# Reading a nanobody interface on a PaaI family thioesterase

The target was a bacterial PaaI family thioesterase, possibly a single domain of the full protein, and the binder was a 113-residue nanobody.

Target sequence: MCTVGGALHGGALMSLADAAGAACAYLNLPPGGSTSTIESKTNFFRAVRGGTVHATSRPLHVGRTLVVVQTDLHDDEHRLVAQTTQTQAVRPPS

Starting nanobody: QVQLVESGGGLVQPGRSLRLSCAASGYDFSRFAHAWYRQAPGKQRELVASIFSDGVTYYADSVKGRFTISRDNGKNTVYLQMNSLKPEDTAVYYCNVQFTDYWGQGTQVTVSS

Co-folded model of the target and the binder:
Amino acid sequence: MCTVGGALHGGALMSLADAAGAACAYLNLPPGGSTSTIESKTNFFRAVRGGTVHATSRPLHVGRTLVVVQTDLHDDEHRLVAQTTQTQAVRPPS
Amino acid sequence: QVQLVESGGGLVQPGRSLRLSCAASGYDFSRFAHAWYRQAPGKQRELVASIFSDGVTYYADSVKGRFTISRDNGKNTVYLQMNSLKPEDTAVYYCNVQFTDYWGQGTQVTVSS
């Protein structure tokens, strides 16, 4: 399992989640494999008014054709502010 | 295989500018966020700037207003425009696929009179 962390100022939660999820999926594939996002859904639980948001991504499923990753987003007080789940299509190494 | 090759470093006087380039290959460049880090002798590597696949950017406080990160997906290249350089910007600058362990070999920037 690969967990990816990152931090970002203010309202760019979707950019951070996308980046962390892409990296997490890639790191759980055989060398040379790649993915593209089929679907992404984000649940927003708390407003973020400033400060830093920390993303943690983990694989929920790693299969031959699909990878599902979940990214949890926490504020500086460690409260869950958003959660993104992505389904990504696997392309085998060329 | 993933490759990142930095260029554009050099010796410059304080107040001058440099533009670093990071040429990338071996992966779907447009899919990922990219970052510049720097490491001065005896110090830990620090994040300088990030650019995300949607164009959103982040900058360390020490470089805000002076440095600009950008990307060209057509050329698989990330840039760092460094203006108003100071001696404290002296470091090896590394390109990184953000949140991964893929790094370039680095390019030296030295700012001194």
């Amino acid at each position: 399992m690969c967990t990816v962390g990152g931090a970002l100022h203010g309202g760019a939660l979707m950019s951070l989640a996308d980046a962390a999820g892409a990296a997490c999926a890639y790191l759980n594939l055989p060398p040379g494999g790649s993915t593209s996002t089929i679907e992404s859904k984000t649940n927003f639980f708390r407003a973020v008014r400033g400060g830093t948001v920390h993303a943690t991504s983990r694989p929920l499923h790693v299969g031959r054709t699909l990878v599902v990753v979940q990214t949890d987003l926490h504020d500086d007080e460690h409260r869950l502010v958003a959660q993104t789940t992505q389904t990504q299509a696997v392309r085998p190494p060329s | 295989q993933v490759q990142l090759v930095e260029s554009g470093g050099g010796l410059v006087q304080p107040g001058r500018s440099l533009r670093l380039s990071c040429a990338a290959s071996g992966y779907d460049f447009s899919r990922f966020a990219h970052a510049w880090y720097r490491q001065a002798p005896g110090k830990q590597r620090e994040l300088v700037a990030s650019i995300f696949s949607d164009g959103v950017t982040y900058y360390a406080d020490s470089v805000k207003g002076r440095f600009t990160i950008s990307r060209d997906n057509g050329k698989n290249t990330v840039y760092l425009q460094m203006n108003s350089l100071k001696p404290e910007d002296t470091a090896v600058y590394y390109c990184n696929v953000q949140f991964t362990d893929y790094w370039g070999q680095g390019t030296q920037v030295t700012v001194s009179s």

The site centred on a helical stretch of the target, from Ser15 to Leu27. Its small alanines (19, 20, 22 and 23) lay between polar Ser15 and Asp18 toward one end and bulky Tyr26 toward the other, with Leu8, Ser34 and Thr35 at the margins. The nanobody met this surface with all three of its binding loops, CDR1, CDR2 and CDR3.

All structures and binding outcomes here were computed, and none was checked by experiment. Each variant was compared with its parent, the best design up to that point. Residues are numbered sequentially along each chain, without an antibody numbering scheme.

## 1. Thr100Lys

Thr100, in the binder's CDR3, packed against target Ala23. With lysine in its place, predicted binding suffered. The variant had no reliable pose from which to read contacts, but a long, charged side chain was probably a poor match for this nonpolar patch.

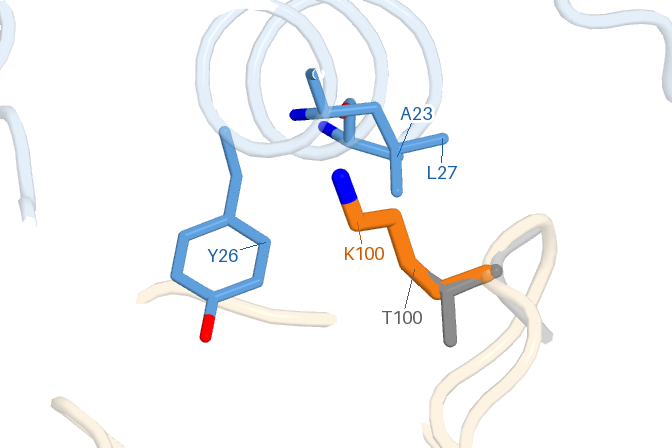
Thr100Lys overlaid on the parent's pose, with the old side chain in gray, the new one in orange and target Ala23, Tyr26 and Leu27 in blue. Here and below, any dashes link polar atoms that lie close in one sampled model; the discussion ignores those that don't recur across predictions.

## 2. Asp54Arg and Phe99Leu

Asp54 in CDR2 hydrogen-bonded to target Ser15, while Phe99 in CDR3 covered target Val4, Leu16, Ala19 and Ala20. The bottom line on this pair was poorer predicted binding. No trustworthy arrangement emerged. Leucine may have filled the hydrophobic patch less fully, but its effect could not be separated from the charge reversal at 54.

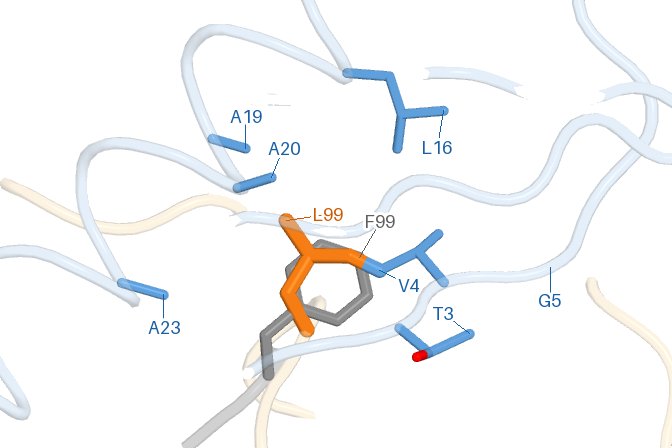
Phe99Leu beside target Val4, Leu16, Ala19 and Ala20.

## 3. Gln98Leu

Gln98 in CDR3 only grazed target Ala23. The Gln98Leu variant was predicted to bind more tightly than the parent, and it became the new parent. Leucine touched Ala23 just as lightly, so the contacts did not explain the gain. A nonpolar side chain may simply have been more comfortable near the alanine-rich helix.

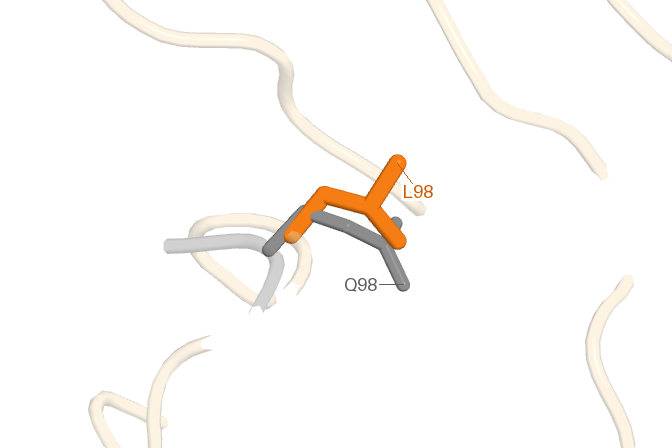
Gln98Leu, with no target residue near enough to be drawn.

## 4. Asp54Lys and Tyr58Met

In CDR2, Asp54 supplied the hydrogen bond to target Ser15, and Tyr58 rested on target Leu8 and His9. As for these mutations, predicted binding was essentially unaffected, and the parent was kept. Lys54 found no lasting partner, Met58 retained only Leu8, and binder Val56 left Ser15. The lost contacts appeared to be dispensable.

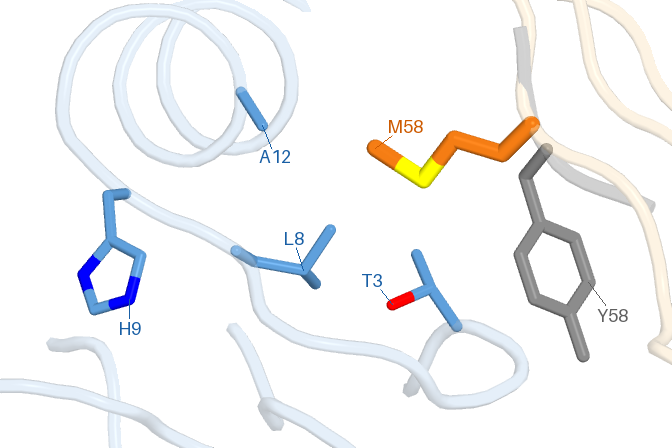
Tyr58Met near target Thr3, Leu8, His9 and Ala12.

## 5. Phe52Ile

Phe52 in CDR2 lay across target Leu8, Ser15, Leu16 and Ala19. The verdict on isoleucine was much poorer predicted binding, with no dependable pose. Hydrophobicity alone was apparently not enough, since a smaller, branched side chain would struggle to span the surface covered by a flat ring.

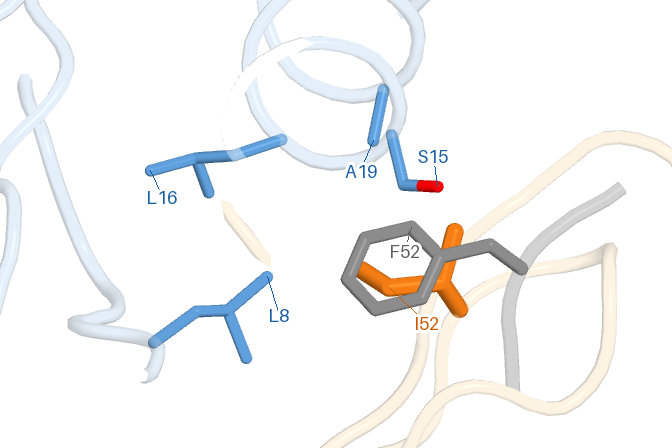
Phe52Ile with target Leu8, Ser15, Leu16 and Ala19.

## 6. Phe99Tyr

The binder's Phe99 sat against target Val4, Gly5, Gly6, Leu16, Ala19 and Ala20. The tyrosine variant was predicted to bind far less tightly than the parent and could not be placed with confidence. Tyrosine adds only a hydroxyl, which suggested that this snug, largely nonpolar spot lacked either room or a hydrogen-bonding partner for it.

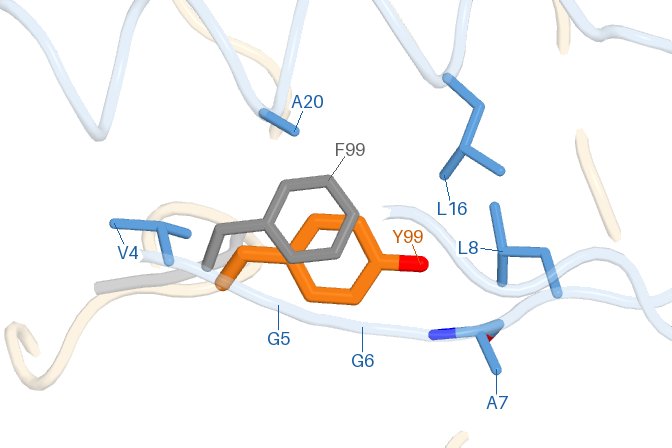
Phe99Tyr overlaid on the parent's pose, among target Val4, Gly5, Gly6, Leu16 and Ala20.

## 7. Ser50Thr

Ser50 in CDR2 brushed target Leu8. With threonine there, modelled binding stayed about the same, and the mutation was not carried forward. Thr50 had no consistent contact, although binder Phe32 gained packing on target Ala22. An extra methyl group seemed to matter little at this fringe position.

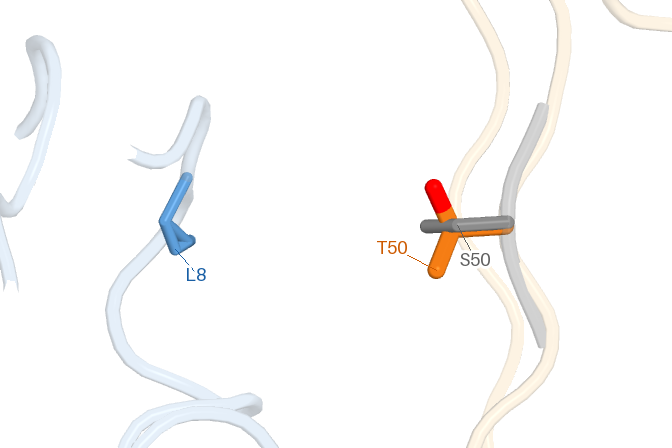
Ser50Thr next to target Leu8.

## 8. Ala33Tyr

Ala33 in CDR1 made slight contact with target Ala19. The result for tyrosine was much poorer predicted binding. No convincing pose was found. With the loop residues that surrounded it in this parent, the large ring may have had no way to settle against the helix.

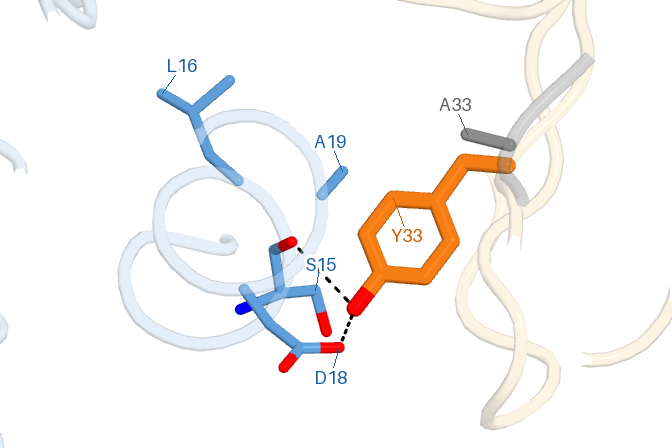
Ala33Tyr facing target Ser15, Leu16, Asp18 and Ala19.

## 9. Arg31Gly

Arg31 in CDR1 hydrogen-bonded to the backbone of target Thr35. The glycine variant was expected to bind less tightly than the parent, and its placement was uncertain. Removing the side chain presumably cost that polar link and may also have loosened the loop.

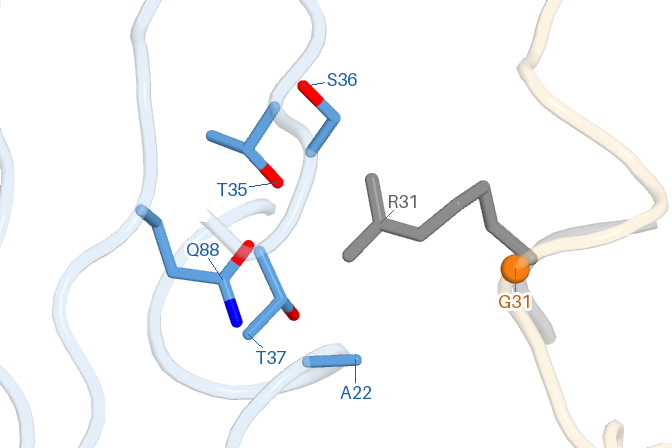
Arg31Gly near target Thr35, Ser36 and Thr37.

## 10. Ser50Lys and Phe52Leu

The binder's Ser50 was in marginal contact with target Leu8, and Phe52 covered Leu8, Ser15, Leu16 and Ala19. Under these two mutations, predicted binding suffered severely, and no credible pose remained. The result agreed with a need for the ring at 52, although a new charge near Leu8 could also have been responsible.

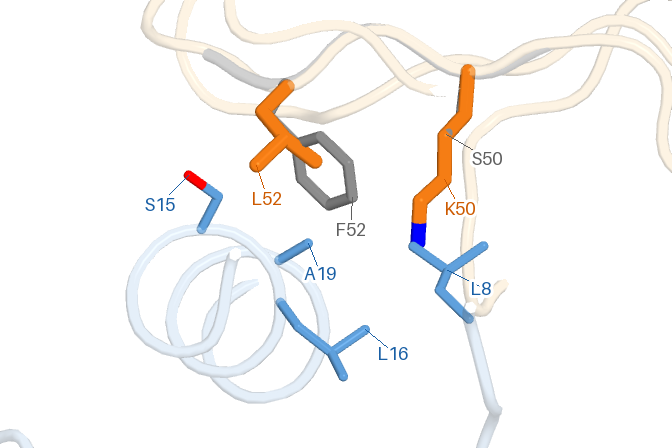
Ser50Lys and Phe52Leu overlaid on the parent's pose, with target Leu8, Ser15, Leu16 and Ala19.

## 11. Phe32Leu

Phe32 in CDR1 leaned on target Tyr26. The bottom line on leucine was improved predicted binding, and this variant became the parent.

Leu32 kept Tyr26 and also reached Ala22. New packing appeared between binder Tyr27 and target Tyr26, binder Asp28 and target Ser34, and binder Tyr102 and target Leu27, while binder Tyr58 left target Leu8. The smaller side chain probably let CDR1 sit closer to the helix.

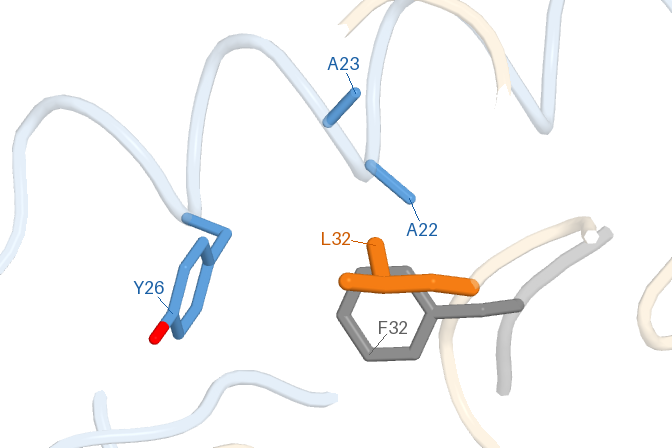
Phe32Leu against target Ala22, Ala23 and Tyr26.

## 12. Tyr102Pro

Tyr102 in CDR3 packed on target Tyr26 and Leu27. The proline variant was predicted to bind far more weakly than the parent, and it lacked a reliable pose. Proline both removes the aromatic surface and restricts the backbone, so lost packing, a distorted loop or both could have been the cause.

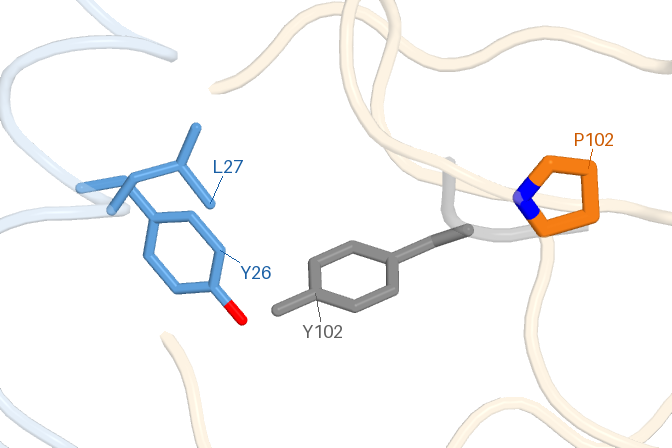
Tyr102Pro beside target Tyr26 and Leu27.

## 13. Arg31Ile

In this parent, the binder's Arg31 packed on target Thr35 and Ser36 and hydrogen-bonded to Thr37 and the Thr35 backbone. With isoleucine, computed binding declined. Ile31 only skimmed target Ala22, Ser34 and Thr35. As with glycine, the likely problem was that the replacement offered no side-chain hydrogen bond to this polar stretch.

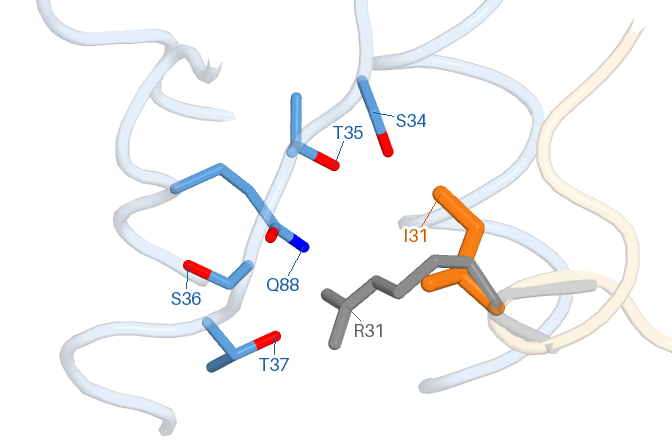
Arg31Ile alongside target Ser34, Thr35, Ser36 and Thr37.

## 14. Asp28Ser and Tyr102Ser

Asp28 in CDR1 packed on target Ser34, and Tyr102 in CDR3 on target Tyr26 and Leu27. The net result of the two serines was poorer predicted binding. Ser28 hardly reached Ser34, and Ser102 had no persistent contact. Both side chains were probably too short to maintain the packing, but their shares of the loss were unknown.

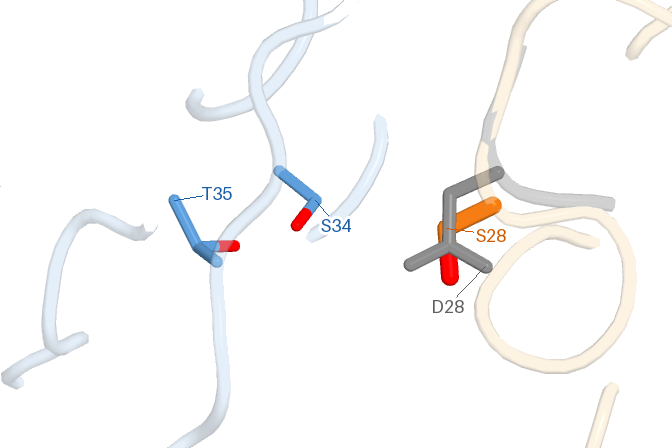
Asp28Ser near target Ser34 and Thr35.

## 15. Arg31Ser and Ala33Tyr

In CDR1, Arg31 held target Thr35, Ser36 and Thr37, while Ala33 just touched target Ala19. The double variant was predicted to bind more tightly than the parent, and both mutations were carried forward.

Ser31 hydrogen-bonded to target Thr35, including its backbone, and packed on Tyr26. Tyr33 hydrogen-bonded to target Asp18 and packed on Asp18, Ala19 and Ala22. Binder Asp28 gained packing and a backbone hydrogen bond with target Tyr26, and framework Leu47 reached target Leu8. Meanwhile, binder Leu32 lost target Ala22, and binder Asp54 and Val56 lost target Ser15.

The same Ala33Tyr mutation had sharply lowered predicted binding in variant 8, where its neighbours were Arg31 and Phe32. The smaller Ser31 and Leu32 may have let the loop shift to accommodate the ring. Neither new mutation could be credited alone, and the comparison showed how strongly a substitution can depend on its surroundings.

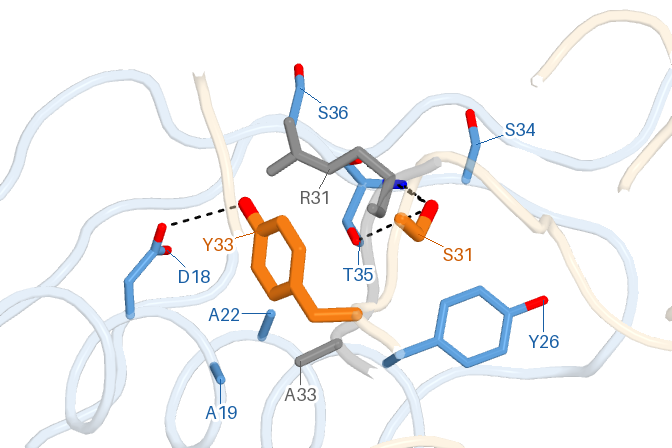
Arg31Ser and Ala33Tyr with target Asp18, Ala19, Ala22, Tyr26 and Thr35.

## 16. Leu32Asn and Phe99Trp

The binder's Leu32 packed on target Ala23 and Tyr26, and Phe99 on target Ala19, Ala20 and Ala55. After these substitutions, predicted binding fell steeply, leaving no well-defined pose. Asparagine put a polar group into a hydrophobic contact, and tryptophan may have been too large for its spot. Either could have accounted for the drop.

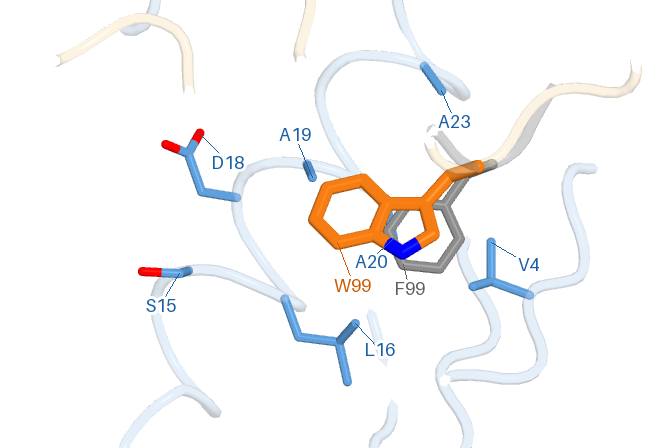
Phe99Trp overlaid on the parent's pose, near target Leu16, Ala19, Ala20 and Ala23.

## What the predictions favor on this target

The best design was variant 15, which carried Arg31Ser, Phe32Leu, Ala33Tyr and Gln98Leu. It had a confidently modelled interface and was predicted to bind far better than the starting nanobody.

Final nanobody: QVQLVESGGGLVQPGRSLRLSCAASGYDFSSLYHAWYRQAPGKQRELVASIFSDGVTYYADSVKGRFTISRDNGKNTVYLQMNSLKPEDTAVYYCNVLFTDYWGQGTQVTVSS

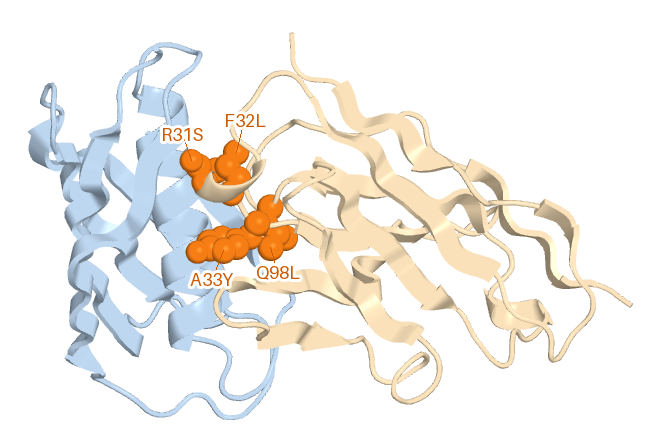
The whole final complex, with the target in pale blue, the binder in pale orange and the side chains that differ from the start as orange spheres.

The predictions favored hydrophobic cover over the target's helix. Binder Phe52 lay on Ser15 and Ala19, and binder Phe99 on Ala19, Ala20 and Ala55; every variant that replaced either ring fared worse. Leucine suited binder position 98, which ended up on Ala19, and position 32, which met Ala23 and Tyr26. The binder's Tyr27 and Asp28 completed the packing around target Tyr26.

Along the polar border, the predictions favored hydrogen-bonding side chains, with binder Ser31 reaching target Thr35 and binder Tyr33 and Ser53 reaching target Asp18. Tyrosine at 33 was favored only in the company of Ser31 and Leu32. Binder positions 54 and 58 appeared more tolerant.

The changes to avoid, by these predictions, were an aliphatic residue at binder position 52, a hydroxyl on the ring at 99, lysine at 100, proline at 102, and a side chain unable to hydrogen-bond at 31.